# Editing a nanobody against a Leucoagaricus lectin domain

The target is a ricin B lectin domain-containing protein from Leucoagaricus sp. SymC.cos.

Target sequence, possibly a single domain: MSTVAGVRAIANNAFNNSVVDLHGGIPTANVIGFNFWGGNNQKWNLVQQTEPNTYHIQSVMTKTYISVNDSNKLVASTTPKAWKIAEYDNGYRISSGDKFWTLDDGKPFTQASPSYLPILTVES

Starting nanobody, numbered sequentially: EVQLVESGGGLVQAGESLRLSCAASGSVSNIELMGWYRQPPGKQREGVAAIFWNGITDYAESVKGRFAISKANAKNTVYLQMNSLRPEDTAVYYCKVIQGRKDYWGQGTQVTVSS

The two are predicted to dock like this:
Amino acid sequence: MSTVAGVRAIANNAFNNSVVDLHGGIPTANVIGFNFWGGNNQKWNLVQQTEPNTYHIQSVMTKTYISVNDSNKLVASTTPKAWKIAEYDNGYRISSGDKFWTLDDGKPFTQASPSYLPILTVES
Amino acid sequence: EVQLVESGGGLVQAGESLRLSCAASGSVSNIELMGWYRQPPGKQREGVAAIFWNGITDYAESVKGRFAISKANAKNTVYLQMNSLRPEDTAVYYCKVIQGRKDYWGQGTQVTVSS
Repeated sequence: MSTVAGVRAIANNAFNNSVVDLHGGIPTANVIGFNFWGGNNQKWNLVQQTEPNTYHIQSVMTKTYISVNDSNKLVASTTPKAWKIAEYDNGYRISSGDKFWTLDDGKPFTQASPSYLPILTVES
Repeated sequence: EVQLVESGGGLVQAGESLRLSCAASGSVSNIELMGWYRQPPGKQREGVAAIFWNGITDYAESVKGRFAISKANAKNTVYLQMNSLRPEDTAVYYCKVIQGRKDYWGQGTQVTVSS
């Protein structure tokens, strides 16, 4: 697979039934791990950038982008942020600089420790 | 724990309307999402409509413009108004509530739309 571009659900490999979720469908809300229900706030358009393996990640529901706040938590923003998505083992890892996406024990609203790698799935 | 009681299903003709209700009881604080799924005969269960705690709604494309979800906060009850029903809307309809990291499901109510 040479690219992950397109509309996807982003599943957490470490927690069954957990996906990347725009909390409550609010345009600038937290980006959290949450139970899969299949709605548009759990669908993300991965828009490939000119840098290799680099994407903007845009909510299908609100058209806002996954970014990071001053507390190093994932949030949605009207300003895009570039994310590197690389193959790792049986899935992918998502990063910016030397920090990776993570979700602590599947608890909502917290950035995880230890690190977990999401599994990207094709959304038709 | 949350208990869900669905009502309002039945047999109708194509083009008619039905209104489903789902009342939540028990430990009902901090419900994050209430919604409806359906399982057509011989098919997998699919999402129909949902309403978040903040009142924002989301719909499957196949029902947009025909179905409307609403919530009576004082009663912890969600409604699904189903207009312009078609035979392909025939399914068992399930209420779902997500509270924290737990999913709660109703028993299901049959909706049958005859041509």

All structures and binding effects described here are computed predictions, not measurements.

## W53A/D58W

In the binder's CDR2, W53 grazes target H23 and G24, while D58 hydrogen-bonds to target N40 and lies against W37. What does W53A/D58W do?

Predicted affinity decreases sharply, and the starting design remains the baseline. No reliable pose emerges, perhaps because bulky tryptophan cannot replace aspartate's hydrogen bonds.

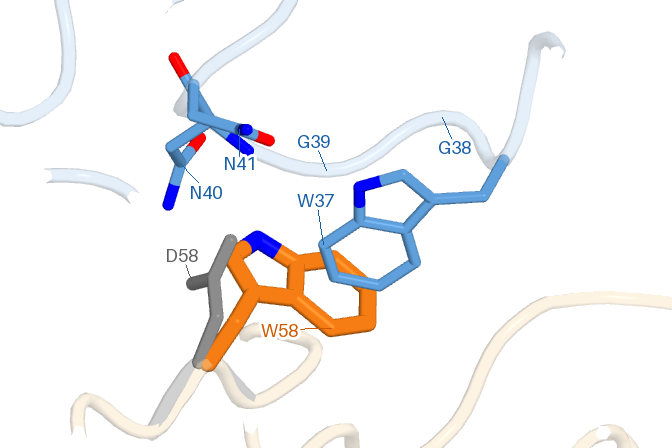
D58W overlaid on the baseline pose near target W37 and N40, with the old side chain gray, the new orange and the target blue. Here and below, any dashes link polar atoms that lie close in one sampled model; only those that persist from model to model count as bonds in the text.

## E32D/L33R/W53Y/K96R

CDR1 residues E32 and L33 rest on target F34 and W37, respectively. Binder W53 makes little contact, and K96 in CDR3 only brushes target F36 and W37. How does editing all four fare?

The variant is far superior by the score and becomes the baseline. R33 forms a salt bridge with target D21 and lies against F34 and W37. D32 hydrogen-bonds to target H23, Y53 settles against H23 and G24, and R96 bonds to the F36 backbone while touching W37. Arginine probably suits this surface by pairing polar bonds with aromatic packing, though no edit is tested alone.

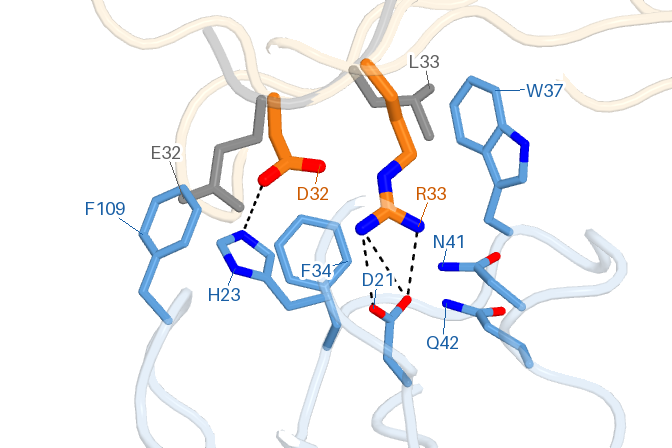
E32D/L33R beside target D21, H23, F34 and W37.

## Y53F/I56M

Binder Y53 contacts target H23 and G24, and I56, also in CDR2, meets target I26. What follows from Y53F/I56M?

Predicted affinity decreases. F53 keeps its packing, but M56 only skims the target, and binder D32 loses its bond to H23. Either loss could contribute.

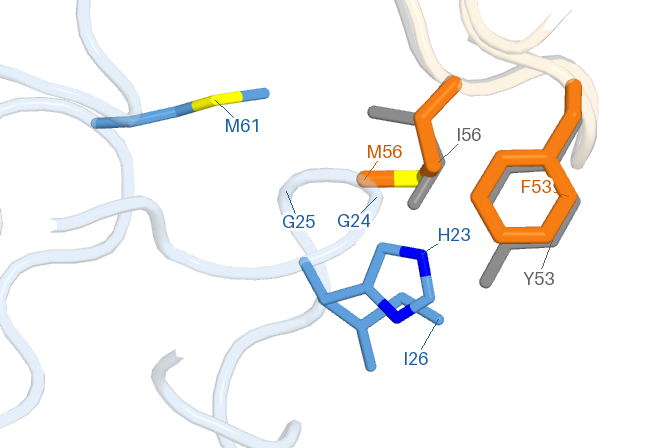
Y53F/I56M near target H23, G24 and I26.

## N54T/I56V

Binder N54 hydrogen-bonds to the target's G24 backbone, while I56 touches I26. How does N54T/I56V compare?

Predicted affinity increases, and both edits join the baseline. T54 keeps the bond and adds packing against target G24 and I26, while V56 meets G25. Short, branched side chains seem to fit this loop.

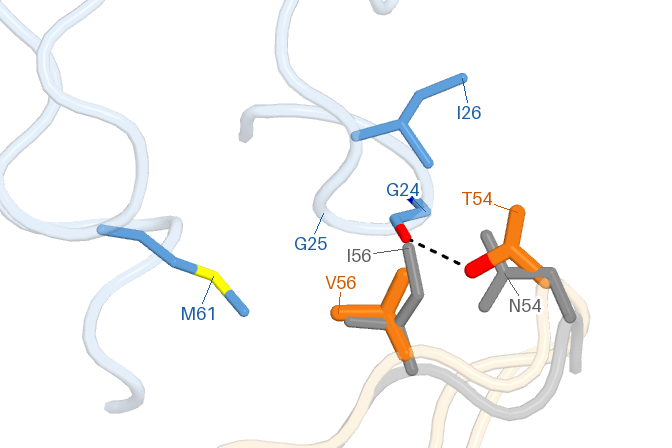
N54T/I56V along target G24, G25 and I26.

## R33E/A50T

Binder R33 pairs with target D21, and A50 in CDR2 sits against target W37. What happens with R33E/A50T?

This step is far inferior by the score and gives no dependable pose. Glutamate probably repels D21, and threonine may crowd W37.

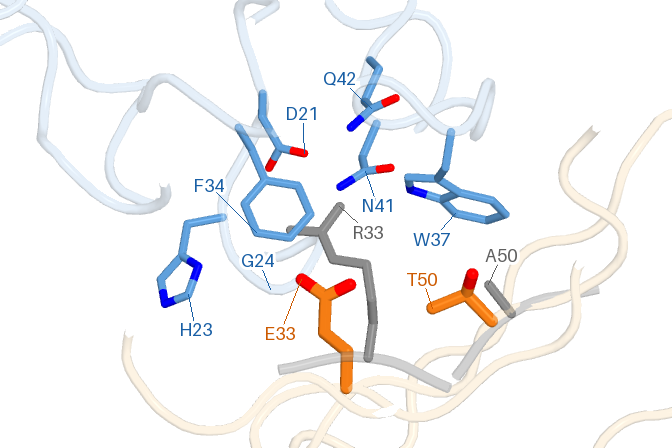
R33E/A50T near target D21 and W37.

## D32T/R101Q

Binder D32 bonds to target H23. In CDR3, R101 contacts target F34 and N35 and forms a salt bridge with D105. What if both become neutral?

Predicted affinity decreases greatly. T32 merely grazes target F34, while Q101 touches F34 and F109 and bonds to the N35 backbone. These contacts, and bonds gained elsewhere, apparently cannot replace what the charged groups supply.

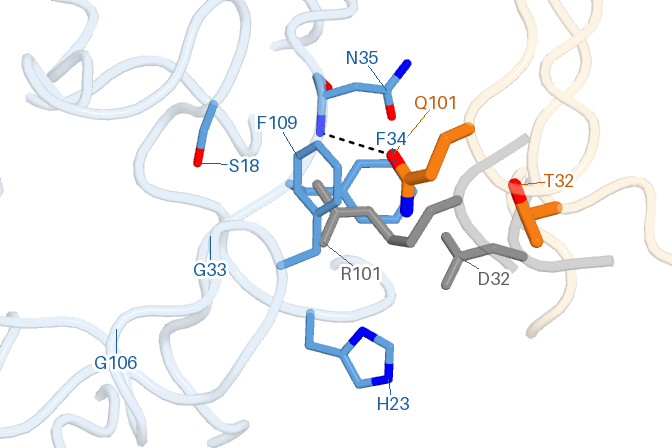
D32T/R101Q with target H23, F34, N35 and F109.

## F52V/Y53V/T54A/R96Y

Binder F52, Y53 and T54 gather around target G24, and R96 bonds to the F36 backbone. What comes of shrinking the first three and placing tyrosine at 96?

The result is far inferior by the score, with no trustworthy pose. Lost CDR2 packing and the missing arginine are both plausible causes.

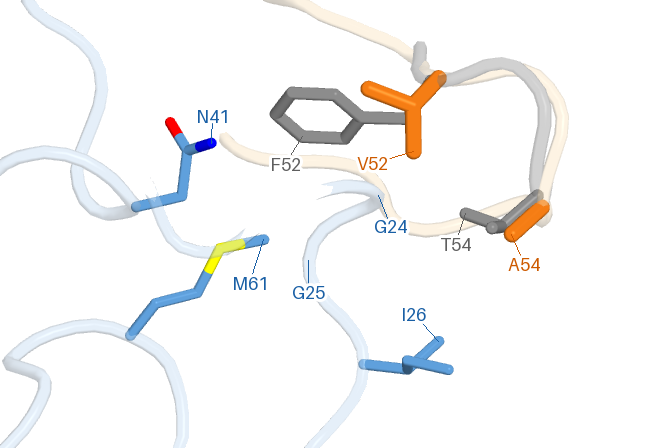
F52V/T54A overlaid on the baseline pose near target G24, I26 and N41.

## D32E/R33L/Y53W/R96K

Binder D32, R33 and R96 bond to target H23, D21 and F36, respectively, and Y53 rests on H23 and G24. What does restoring their starting residues do?

Predicted affinity decreases steeply. All three polar links vanish, and W53 and K96 hardly reach the target. The earlier gain evidently still depends on this group with T54 and V56 present.

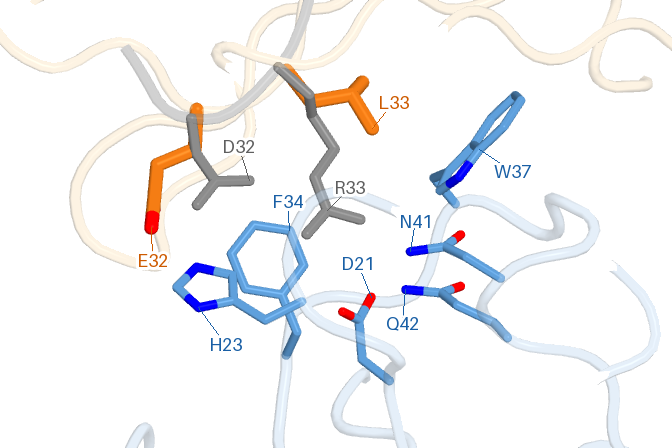
D32E/R33L beside target D21, H23 and W37.

## R33L/T54N/V56I/R96K

Binder R33 and R96 both touch target W37, while T54 and V56 cover target G24 to I26. How does reverting these four turn out?

It is far inferior by the score. N54 and K96 keep their bonds to the target backbone, but L33 cannot pair with D21, I56 sits loosely, and D32 loses its bond to H23. Keeping D32 and Y53 appears insufficient.

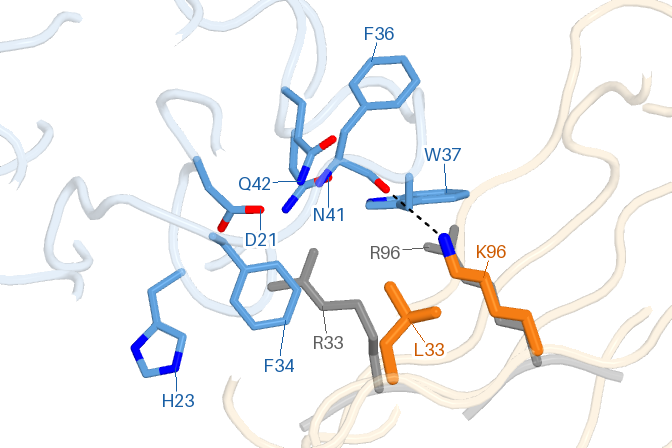
R33L/R96K near target D21, F36 and W37.

## G35K/F52K/Y53G/Y59L

Binder G35 in CDR1 brushes target W37, Y59 in CDR2 brushes N40, and the F52 and Y53 rings meet G24. What is the effect of replacing all four?

Predicted affinity decreases heavily, and the pose is uncertain. Removing the rings probably costs packing, and lysine may not fit at 35.

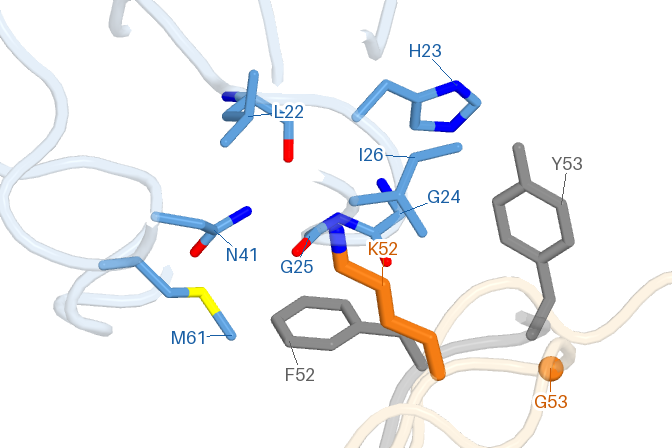
F52K/Y53G overlaid on the baseline pose near target H23, G24 and N41.

## R33H/R96I

Binder R33 and R96 bond to target D21 and the F36 backbone, respectively. How do histidine and isoleucine perform there?

They are far inferior by the score, leaving no reliable pose. Histidine is shorter and mostly neutral, and isoleucine's side chain cannot hydrogen-bond, so both links are probably lost.

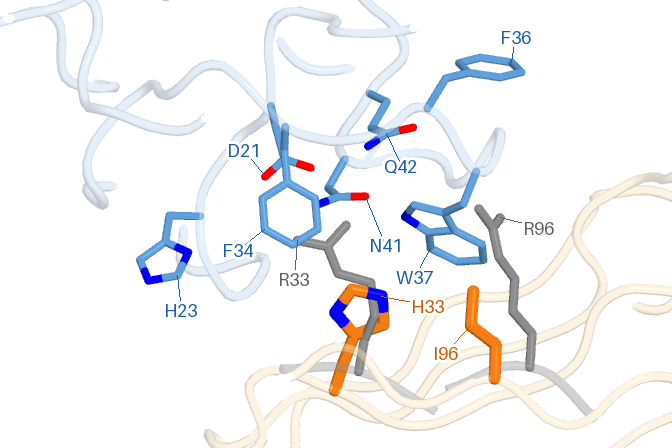
R33H/R96I with target D21, F36 and W37.

## V28T/I98A

Binder V28 in CDR1 has no lasting target contact, while I98 in CDR3 lies against target F34 and W37. What does V28T/I98A bring?

Predicted affinity increases, making this the baseline. A98 still touches both rings, and binder D103 regains a hydrogen bond to target N35. Alanine may let CDR3 settle better, although T28, still without steady contact, could act indirectly.

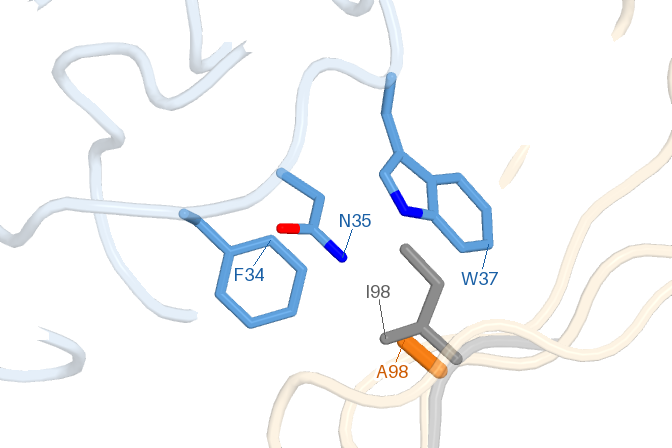
I98A beside target F34, N35 and W37.

## R101K/D103I

Binder R101 pairs with target D105, and D103 bonds to target N35. Where does R101K/D103I lead?

This step is inferior by the score. K101 keeps its backbone bond to N35 but lacks the salt bridge, and I103 trades a hydrogen bond for contact with target W37. Arginine's reach may matter as well as its charge.

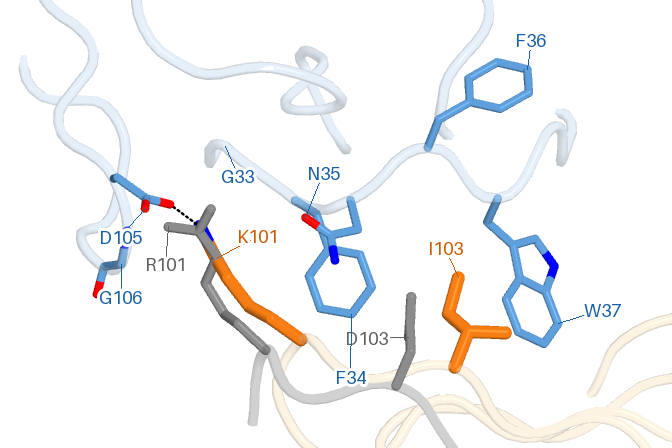
R101K/D103I near target N35, W37 and D105.

## G35A/F52L/Y53T/D58E

Binder G35 skims target W37, F52 and Y53 meet G24, and D58 bonds to the backbone and side chain of N40. What do these four edits yield?

Predicted affinity decreases sharply, without a dependable pose. The smaller residues at 52 and 53 may leave gaps, and glutamate may overshoot N40.

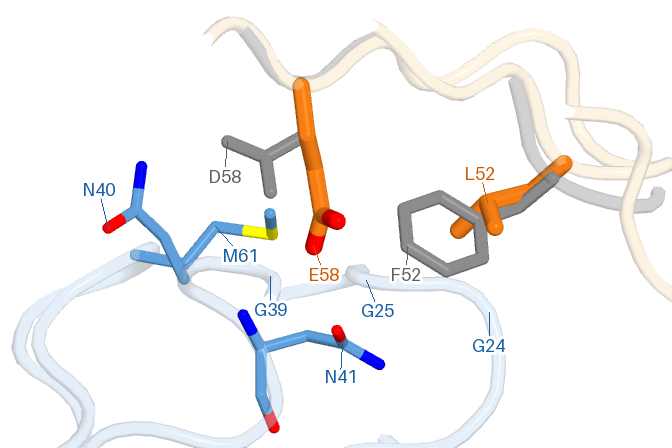
F52L/D58E overlaid on the baseline pose near target G24, N40 and M61.

## Y53Q/D58A/R96W/A98Y

Binder Y53 touches target H23 and G24, D58 bonds to N40, and R96 and A98 contact W37. What if CDR3 gains two rings alongside Y53Q/D58A?

The variant is far inferior by the score, and its pose shifts. W96 and Y98 meet target F34, A58 meets W37 and N41, and Q53 disengages. Binder framework residue Y37 loses its bond to the target's W37 backbone. The added bulk may displace the nanobody.

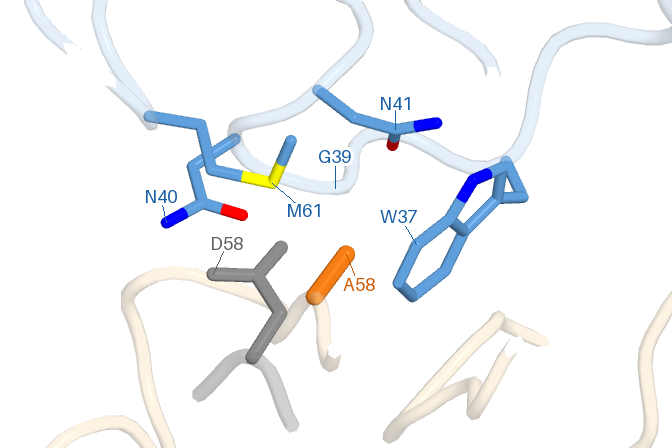
D58A with target W37, N40 and N41.

## R33L/T54N/A98I/G100N

Binder R33 pairs with target D21, T54 meets G24 and I26, A98 touches F34 and W37, and G100 grazes F34. How does this combination fare?

Predicted affinity decreases greatly. L33 retains only target W37, N54 keeps its bond without the packing, I98 meets F34 and N35, and N100 has no steady partner. The missing salt bridge is a likely contributor.

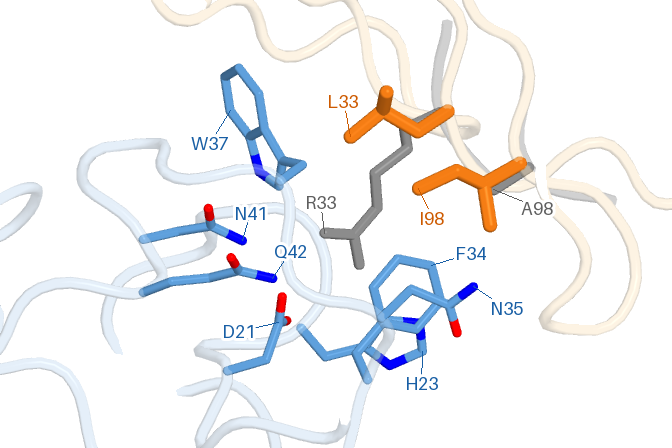
R33L/A98I near target D21, F34 and W37.

## D32G/F52Y

Binder D32 engages target H23 and F34, while F52 rests against G24, N41 and M61. What results from D32G/F52Y?

The pair is far inferior by the score. Y52 keeps its packing and adds a hydrogen bond to target N41, but G32 loses contact. This suggests that losing aspartate is costly, though tyrosine is not tested alone.

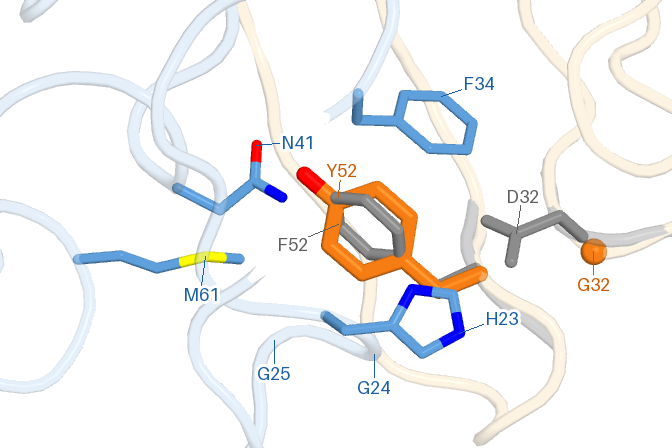
D32G/F52Y beside target H23, F34 and N41.

## R33L/V56I/R96K/R101K

Binder R33, R96 and R101 bond to target D21, F36 and D105, respectively, and V56 touches G25. What happens when all four change?

Predicted affinity decreases steeply, and no pose is reliable. Leucine cannot pair with D21, and the lysines may be poor substitutes for arginine's broad hydrogen-bonding group.

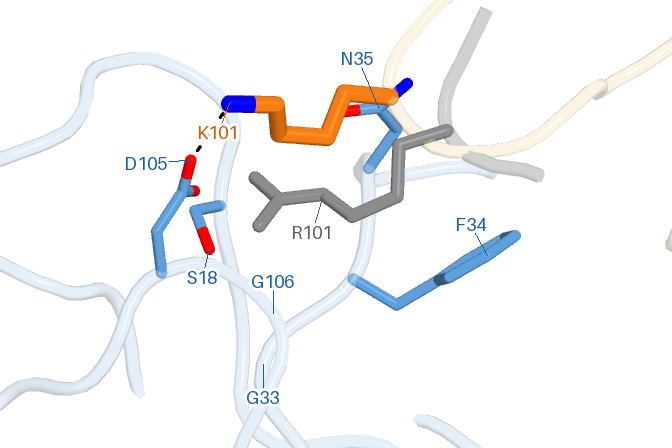
R101K near target N35 and D105.

## D32E/R33L/R101M/D103G

Binder D32 and D103 hydrogen-bond to target H23 and N35, while R33 and R101 pair with D21 and D105. What does editing these four do?

The design is far inferior by the score, with an uncertain pose. Removing the positive partners of both target aspartates is a plausible cause.

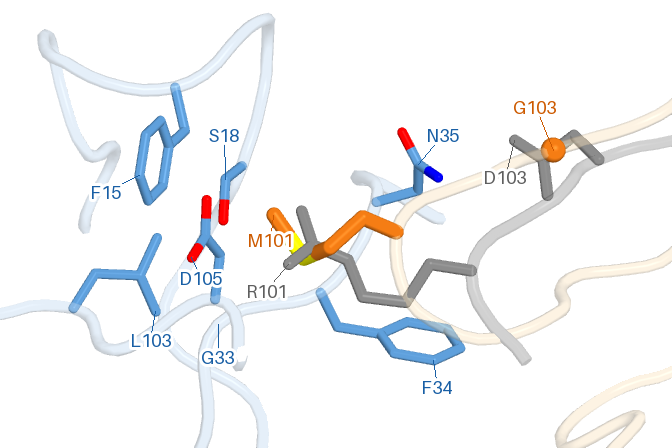
R101M/D103G with target F34, N35 and D105.

## What this target wants

The best design carries V28T/E32D/L33R/W53Y/N54T/I56V/K96R/I98A. It has a confidently modelled interface and is far superior to the start by the score.

Its sequence: EVQLVESGGGLVQAGESLRLSCAASGSTSNIDRMGWYRQPPGKQREGVAAIFYTGVTDYAESVKGRFAISKANAKNTVYLQMNSLRPEDTAVYYCRVAQGRKDYWGQGTQVTVSS

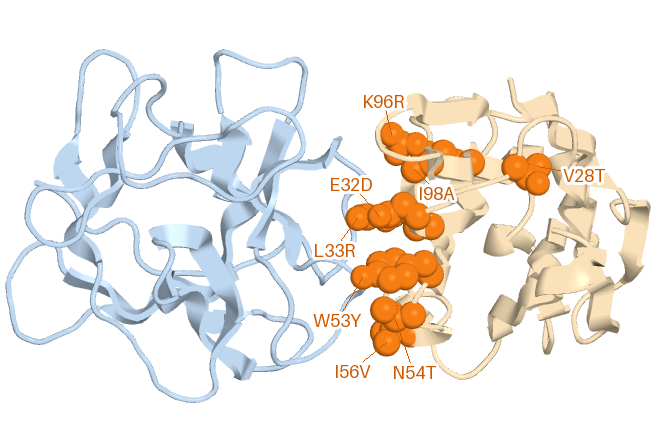
The whole complex, with the target pale blue, the binder pale orange and side chains that differ from the start as orange spheres.

The predictions favor packing around target F34 and W37, secured by polar bonds. That means binder arginines at 33 and 101 for target D21 and D105, and at 96 for the F36 backbone. Binder aspartates at 32, 58 and 103 serve target H23, N40 and N35, while framework Y37 bonds to the W37 backbone.

Along the target's H23 to I26 loop, they favor aromatic F52 and Y53 with compact T54 and V56. Near target W37, the favored design keeps binder positions 35, 50 and 98 small.

Because the edits come in groups, these preferences are inferences. The predictions disfavor combinations that replace the arginines, even with lysine, strip the CDR2 rings, alter D32 or D58, or add bulk beside target F34 and W37.